The target was a signal transduction histidine kinase from Chloropicon, possibly a single domain of the protein. The binding site was a largely helical surface with hydrophobic and charged residues, bordered by both ends of the chain.

Target sequence: MDDEEFVKQLLEEFDKEFWEAMEKIRVGLKTGELEETKIAAHSIKGSAAVFGATDLSEAAKVLEHALKNGETECQDDLTKMADKIESCFKSVDRESLASVMM

Starting sequence of the 91-residue minibinder: QKVDWKKARIGLKKIIKFVKRLKKEGRTDKEAKEQILALLVLYIKVAFGAPVSYDYSADEIFNELEKLVEPDEELKKLLKELKKLFKEIFN

Backbone model:
């Protein structure tokens, strides 16, 4: 049996979910589809818990809250929030969870 | 549509191992609970390809798992073990 294969599939699914949500965020900010953008940010906030990724969760929460509160007047601010989400994702520690699950 | 039951069993055993690790470390906090629940959501997606949300409550996640594991006797036993363990830590 390939125990490494299951852990690899978990990590791949996490990455896939993130990039799908990130694409919806960037497209939605560009087109003004803010409900879909909010849902995608909320999804990233939830999935960050898999790795205890507090910085990623907080970054996603900031964008989600701005959208919930109608704080959408400055496109540059929203884009910076999306950029922060991506930056935090790149810093997620995958090795600690992978090591324990091996 | 087609479940790899061997992989599903491996995955649930690994989650049980992780939860037991957290218990040994004294992790009874909200963040540990959220991590376990989020991990179960991701597991359902990977092992079963089923639609679930990170917004599901613990009850909703375990109810969904009960439906998904029903065809497999080993998975049913593993899920029962996990539910008992989860209650011991967070109740």
């Amino acid at each position: 049996m390939d125990d490494e294969e299951f852990v690899k599939q978990l990590l791949e699914e996490f990455d896939k979910e993130f990039w799908e949500a990130m694409e919806k965020i960037r497209v939605g900010l560009k087109t003004g589809e803010l409900e879909e953008t909010k849902i995608a940010a909320h999804s990233i906030k939830g999935s960050a818990a898999v790795f205890g990724a507090t910085d990623l969760s907080e970054a996603a929460k900031v964008l989600e809250h701005a959208l919930k509160n109608g704080e959408t007047e400055c496109q540059d601010d929203l884009t910076k929030m999306a950029d922060k989400i991506e930056s935090c994702f790149k810093s997620v520690d995958r090795e600690s969870l992978a090591s324990v699950m091996m | 549509q087609k479940v790899d039951w061997k992989k599903a069993r491996i995955g649930l055993k690994k989650i049980i191992k992780f939860v037991k690790r957290l218990k040994k470390e004294g992790r009874t906090d909200k963040e540990a609970k959220e991590q376990i629940l989020a991990l179960l959501v991701l597991y359902i997606k990977v092992a079963f390809g089923a639609p679930v949300s990170y917004d599901y409550s613990a009850d909703e996640i375990f109810n969904e798992l009960e439906k998904l594991v029903e065809p497999d006797e080993e998975l049913k036993k593993l899920l029962k073990e996990l539910k008992k363990l989860f209650k011991e830590i967070f109740n």

The binder met the target through its first two helices and a loop. All structures and outcomes here came from computation, not from measurements of binding. Each design was built on and compared with the parent sequence, the best found up to that point.

## Design 1

K14V replaced a helix 1 lysine that formed a salt bridge with target Asp3 and touched Val7 and Met101. Q35E replaced a helix 2 glutamine hydrogen-bonded to the backbone of target Val50. Predicted binding was essentially unchanged, and the parent was kept. Val14 touched only target Asp3, and Glu35 only target Ala49. Binder Lys17 took over the salt bridge, which may have offset the losses.

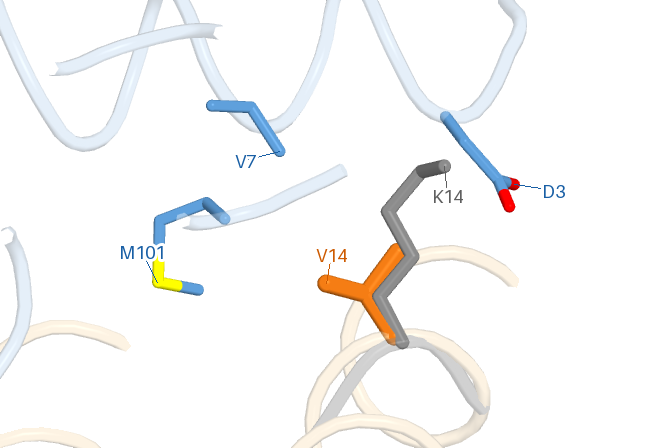
K14V near target Asp3, Val7 and Met101, with the old binder laid onto the new pose (old side chain gray, new orange, target residues blue). In every panel, a dashed line is a polar contact in that particular model; the discussion ignores those that don't recur across predictions.

## Design 2

E34V, L39E, V46L and D55Q were combined. In the parent, Glu34 grazed target Ala49, Leu39 lay against target Leu97 and Met101, Val46 met target Phe6, Gln9, Leu10 and Glu13, and the loop residue Asp55 hydrogen-bonded to target His42. The design ranked far lower, with no reliable binding geometry. Placing a carboxylate among hydrophobic residues at position 39 was one plausible cause.

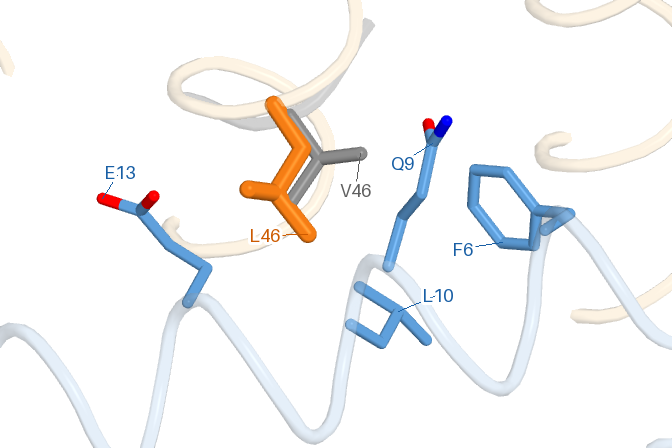
V46L near target Phe6, Gln9, Leu10 and Glu13, with the variant laid onto the earlier design's pose.

## Design 3

K14V again removed the lysine paired with target Asp3, while E31D shortened a helix 2 residue with no consistent target contact. Predicted binding was stronger, and this design became the parent sequence. Val14 touched target Asp3 and Met101, binder Lys17 paired with Asp3, and binder Phe18 gained contact with Met101. Tighter hydrophobic packing may have helped, but Asp31 made no lasting contact, and neither substitution could be credited alone.

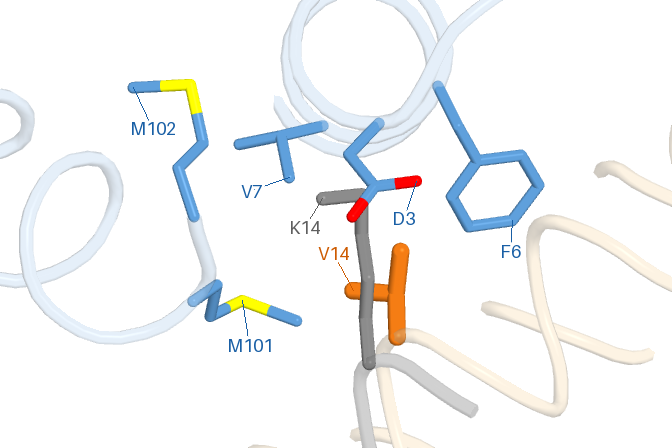
K14V with target Asp3, Phe6, Val7, Met101 and Met102.

## Design 4

A38V enlarged a helix 2 alanine facing target Ala49 and Val50, and K45M removed the helix 2 lysine that formed a salt bridge with target Glu17. Predicted binding was much weaker. Val38 met target Gly46, Ser47 and Val50, while Met45 touched target Glu13 and Glu17 without balancing their charge. Helix 1 also lost contacts near the target's C-terminus. Either the missing charge or crowding at position 38 could have been responsible.

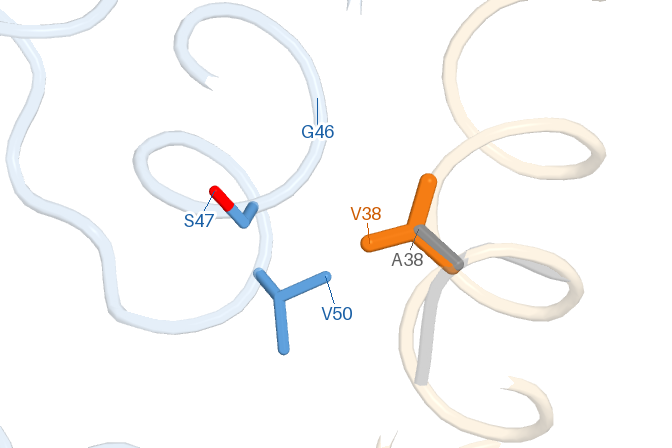
A38V near target Gly46, Ser47 and Val50, with the old binder laid onto the new pose.

## Design 5

A38S, L39R, L42W and Y43F altered the middle of helix 2. On the target, Ala38 had touched Ala49 and Val50; Leu39, Val50 and Met101; Leu42, Leu10, Glu13, Phe14 and Val50; and Tyr43, Phe6. The design ranked far below the parent and could not be placed with confidence. A charged arginine and a bulky tryptophan probably fitted poorly in this largely hydrophobic patch.

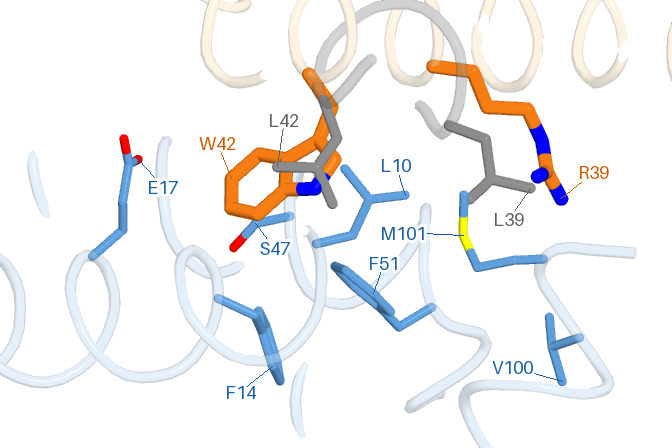
L42W and L39R with target Leu10, Phe14, Glu17, Ser47, Phe51, Val100 and Met101.

## Design 6

K7A truncated a helix 1 lysine that touched target Met1 and Phe6 and hydrogen-bonded to Gln9. Q35N shortened the glutamine resting on target Val50. Predicted binding weakened. Ala7 reached only target Met1, while Asn35 hydrogen-bonded to the backbone of target Ala49 and Val50 but no longer packed against Val50. The shorter side chains may have covered too little hydrophobic surface.

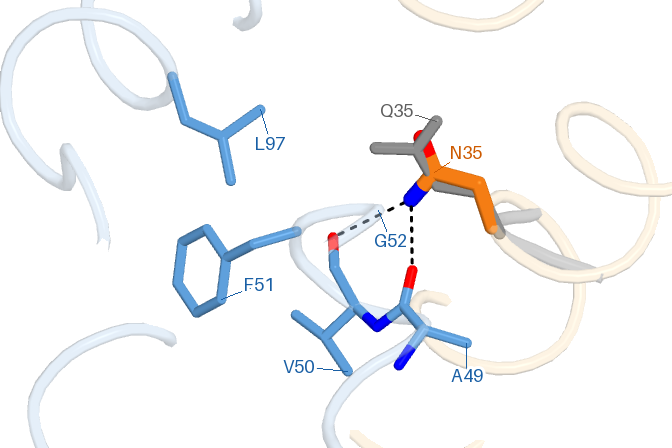
Q35N with target Ala49, Val50, Phe51, Gly52 and Leu97.

## Design 7

K7V replaced the same lysine beside target Met1, Phe6 and Gln9, and R21Y replaced a helix 1 arginine lying against target Val100. The design ranked level with the parent, which was retained. Val7 still touched target Met1 and Phe6, and Tyr21 still met target Val100. The hydrogen bond to Gln9 thus appeared dispensable in this setting.

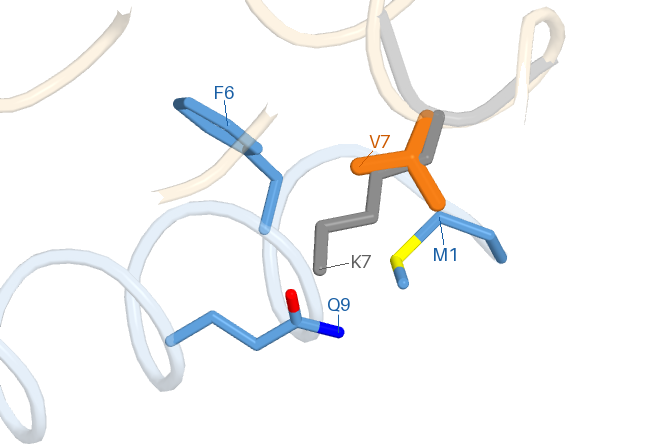
K7V with target Met1, Phe6 and Gln9.

## Design 8

I10T changed a helix 1 residue touching target Met1. L42Y, K45N and V46I changed the helix 2 residues that met target Leu10, Glu13 and Phe14, paired with Glu17, and covered Phe6 and Gln9, respectively. The design ranked much lower. Tyr42 made broader contacts, including a hydrogen bond to target Glu17, but binder Tyr54 lost its own bond to that residue and Asn45 disengaged. Ile46 lost target Phe6 and Gln9, and Thr10 shifted to target Asp2. The tyrosine's added contacts apparently did not make up for the disruption around it.

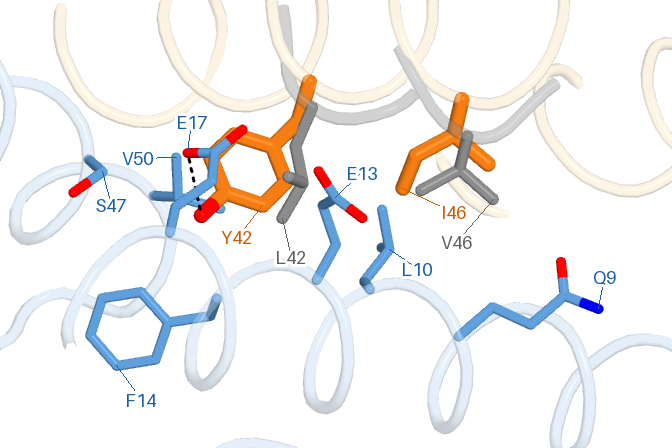
L42Y and V46I with target Gln9, Leu10, Glu13, Phe14, Glu17, Ser47 and Val50.

## Design 9

L39I changed the leucine against target Val50 and Met101, and Y43F removed the hydroxyl from the tyrosine on target Phe6. Predicted binding held steady, and the parent stayed in place. Both new residues kept the same partners, suggesting that hydrophobic character mattered more here than exact branching or the hydroxyl.

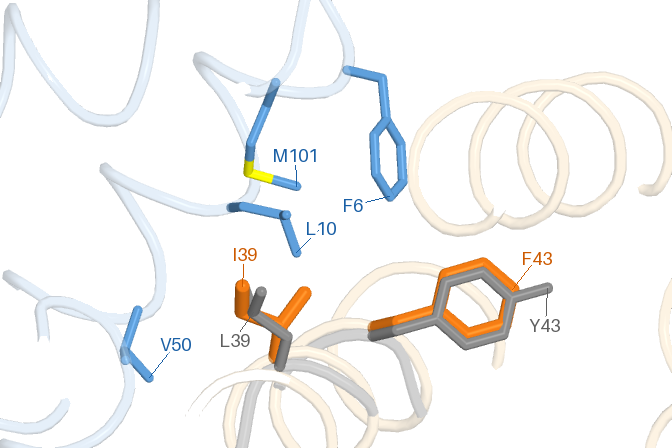
L39I and Y43F with target Phe6, Leu10, Val50 and Met101.

## Design 10

Q35A removed the amide bonded to the backbone of target Val50, and L42V shortened the leucine contacting target Leu10, Glu13, Phe14 and Val50. Predicted binding became much weaker. Ala35 still touched Val50 but could not form the hydrogen bond, and Val42 reached only Leu10 and Glu13. Binder Leu39 also lost Val50, so the central patch was probably underpacked.

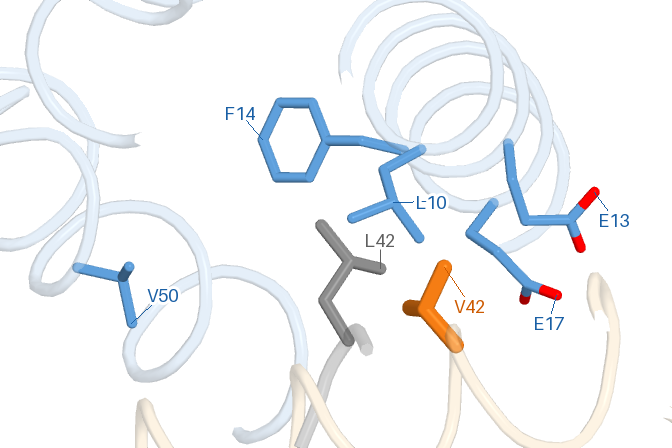
L42V with target Leu10, Glu13, Phe14, Glu17 and Val50.

## Design 11

K17R and F18H were made in helix 1, and K30E and E34D in helix 2. Lys17 had linked target Asp3 to the backbone of Met102, and Phe18 had covered target Leu97, Val100 and Met101. Lys30 had no consistent partner, and Glu34 only brushed target Ala49. The design ranked higher and was adopted as the parent sequence.

Arg17 kept both links and added a hydrogen bond to the backbone of target Met101, the only residue that His18 touched. Asp34 met target His42 and formed a salt bridge with target Lys45, while binder Asp31 now paired with target Lys45 and Lys61. Glu30 stayed out of contact. The extended polar network probably outweighed the lost packing, although individual contributions were unresolved.

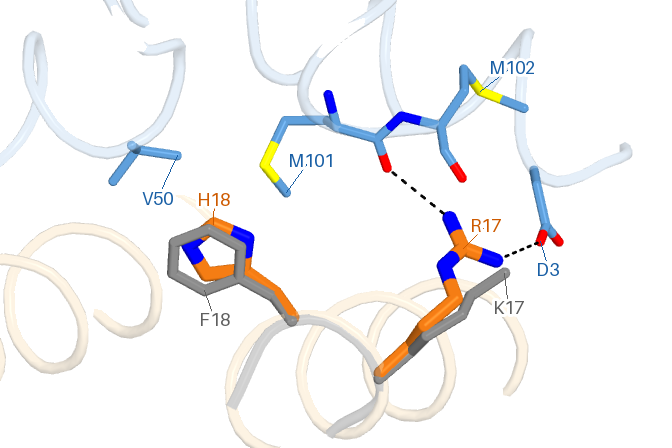
K17R and F18H near target Asp3, Val50, Met101 and Met102, with the old binder laid onto the new pose.

## Design 12

V14K, R17I, L42Y and Y54A were introduced together. Val14 had touched target Asp3, and Arg17 had joined it to the target's C-terminal backbone. Leu42 now lay against target Glu13 and Phe51, and the loop residue Tyr54 hydrogen-bonded to target Glu17. The design ranked far lower and yielded no dependable model of the complex. Removing two polar anchors while enlarging a central residue was a likely explanation.

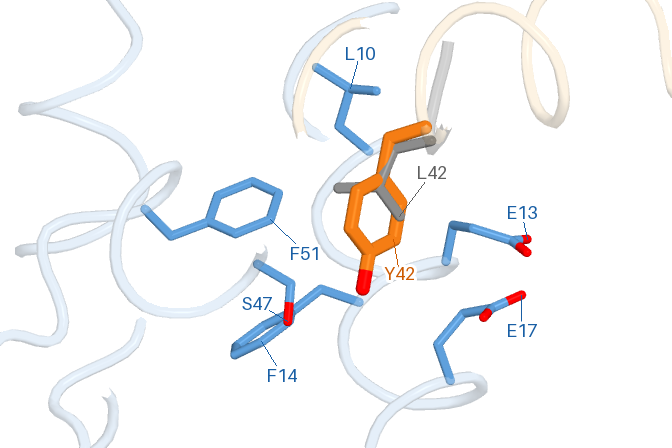
L42Y with target Leu10, Glu13, Phe14, Glu17, Ser47 and Phe51.

## Design 13

V14K, R17K, H18I and R21K resurfaced helix 1, where the parent residues engaged target Asp3 and the segment from Val100 to Met102. Predicted binding was weaker. Lys14 touched target Val7 and Ile18 retained target Met101, but neither Lys17 nor Lys21 held a contact. Positive charge alone seemed insufficient here, although lysine at position 17 had reached Asp3 in earlier designs.

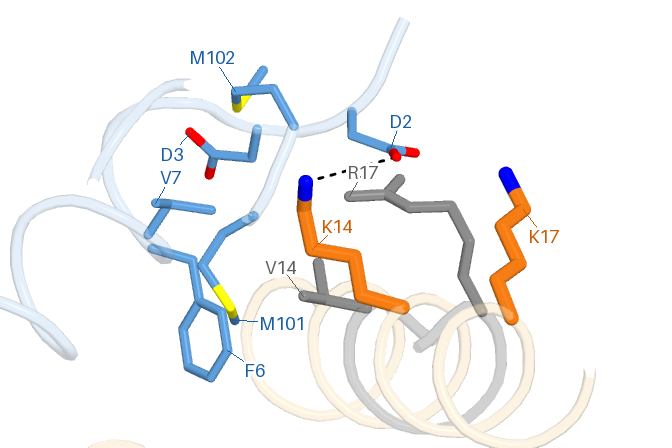
V14K and R17K with target Asp2, Asp3, Phe6, Val7, Met101 and Met102.

## Design 14

R17V replaced the arginine spanning target Asp3, Met101 and Met102. Q35F replaced the glutamine that now hydrogen-bonded to the backbone of target Ala49 and touched Val50. The design fell far below the parent in rank. Val17 lost the target altogether, and Phe35 kept only its contact with Val50. Neither side chain could donate a hydrogen bond, which probably contributed.

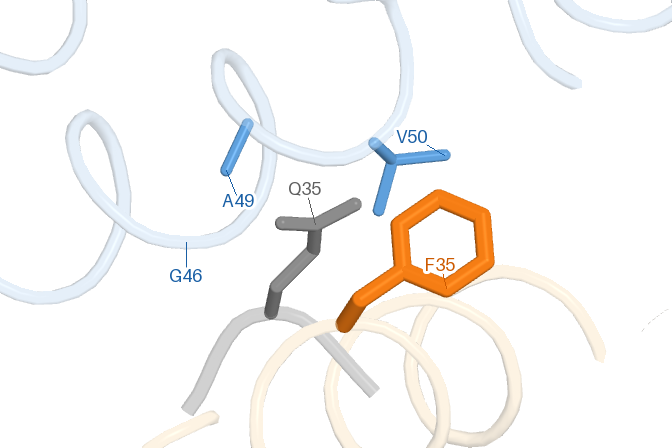
Q35F with target Gly46, Ala49 and Val50.

## Design 15

L42I changed the branching of the leucine against target Glu13 and Phe51, and K45R exchanged the lysine paired with target Glu17 for another basic residue. Predicted binding was far weaker. Arg45 preserved that salt bridge, but Ile42 lost target Phe51 while gaining Leu10 and Val50. Binder Asp31 lost both its salt bridges, suggesting that small changes in shape had shifted how helix 2 sat.

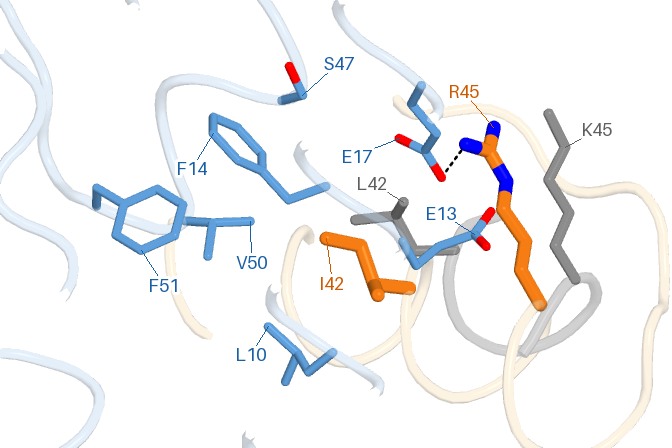
L42I and K45R with target Leu10, Glu13, Phe14, Glu17, Ser47, Val50 and Phe51.

## Design 16

K7L, I10V and R17Q altered helix 1 residues that together contacted target Met1, Asp2, Asp3, Phe6, Gln9 and the C-terminal backbone. D55Y replaced a loop aspartate touching target Ile39. The design ranked lower. Leu7 kept only target Phe6, Val10 met target Asp2 and Asp3, and Tyr55 added target His42. Gln17 disengaged, and binder Asp34 lost target Lys45. The two missing salt bridges may have outweighed the new packing.

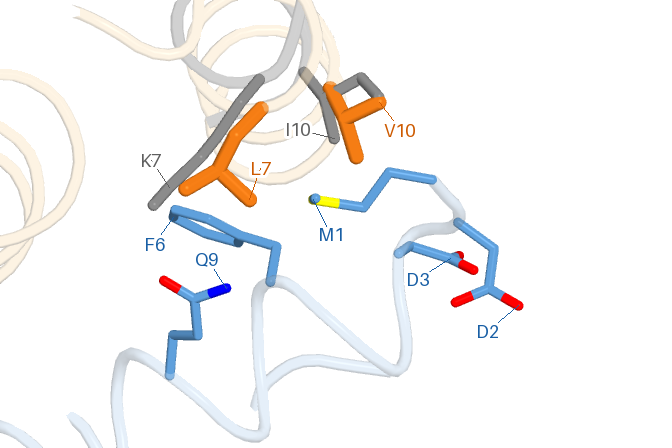
I10V and K7L with target Met1, Asp2, Asp3, Phe6 and Gln9.

## Design 17

I10T placed a hydroxyl where isoleucine had touched target Met1 and Asp2, and Q35E made the glutamine beside target Ala49 and Val50 acidic. Predicted binding was comparable to that of the parent, which was kept. Thr10 hydrogen-bonded to the backbone of Met1. Glu35 lost the bond to Ala49 but kept both packing contacts, suggesting that its length mattered more than the amide.

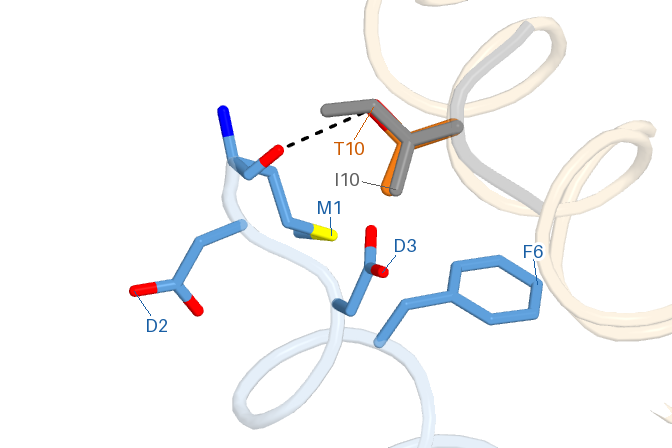
I10T with target Met1, Asp2, Asp3 and Phe6.

## Design 18

L42Y enlarged the leucine facing target Glu13 and Phe51, and D55I replaced the aspartate beside target Ile39. The design ranked much lower. Ile55 kept the same partner, whereas Tyr42 lost Phe51 and spread across target Glu13, Phe14, Glu17 and Ser47. Binder Lys7 and Ile10 both lost target Met1. The ring may have pushed the binder out of position, though an effect of D55I could not be excluded.

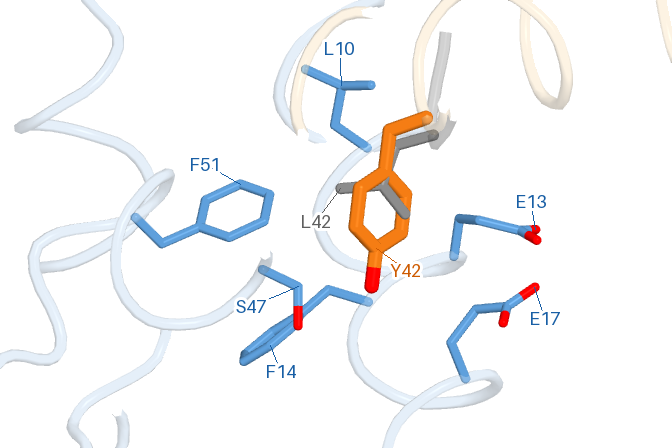
L42Y with target Leu10, Glu13, Phe14, Glu17, Ser47 and Phe51.

## Design 19

I10T, at the contact with target Met1 and Asp2, was paired with T28S, at a loop position with no consistent target partner. The ranking was essentially unchanged, so the parent was retained. Thr10 again bonded to the backbone of Met1 and touched Asp2, while Ser28 stayed clear of the target. Trading packing for a hydrogen bond at this edge appeared roughly neutral.

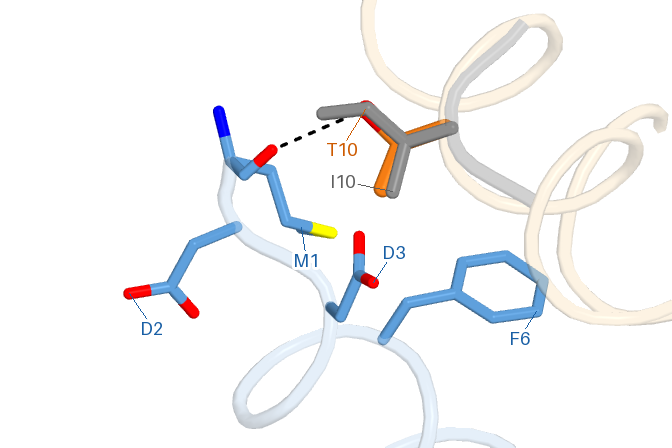
I10T with target Met1, Asp2, Asp3 and Phe6.

## Final sequence and target preferences

Design 11 was the best overall and ranked above the starting binder, with a confidently predicted interface. It carried K14V and E31D from design 3, plus K17R, F18H, K30E and E34D.

Final sequence: QKVDWKKARIGLKVIIRHVKRLKKEGRTDEDAKDQILALLVLYIKVAFGAPVSYDYSADEIFNELEKLVEPDEELKKLLKELKKLFKEIFN

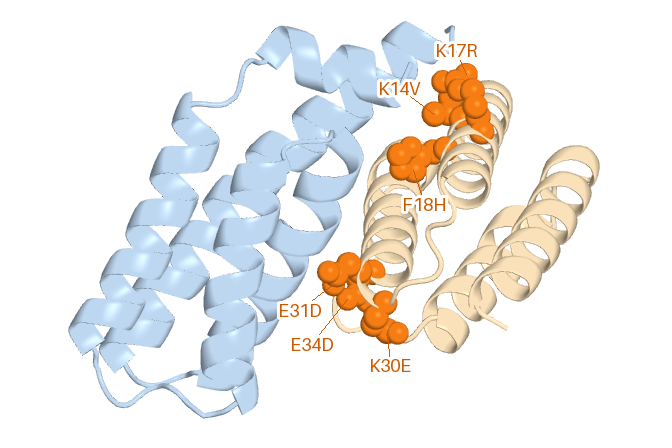
The final complex, with the target pale blue, the binder pale orange and side chains differing from the start shown as orange spheres.

Because substitutions were always combined, preferences at single positions remained inferences. At the center, the predictions favored a close-fitting helix 2, with small Ala38 against target Gly46 and Ser47, Leu42 against target Glu13 and Phe51, and Val46 over target Phe6 and Leu10. Leucine or isoleucine suited binder position 39, tyrosine or phenylalanine position 43, and glutamine or glutamate position 35.

Around this core, the predictions favored complementary polar groups. Binder Arg17 joined target Asp3 to the C-terminal backbone, binder Lys45 and Tyr54 engaged target Glu17, and binder Asp31 and Asp34 faced target Lys45, with Asp31 also reaching Lys61. The edge of helix 1 was more permissive, accepting valine at position 7 and threonine at position 10.

The predictions argued against charge at binder position 39 and against giving up Arg17. Above all, they favored leaving binder Leu42 and Lys45 in place, since every design that replaced either, even conservatively, ranked far lower.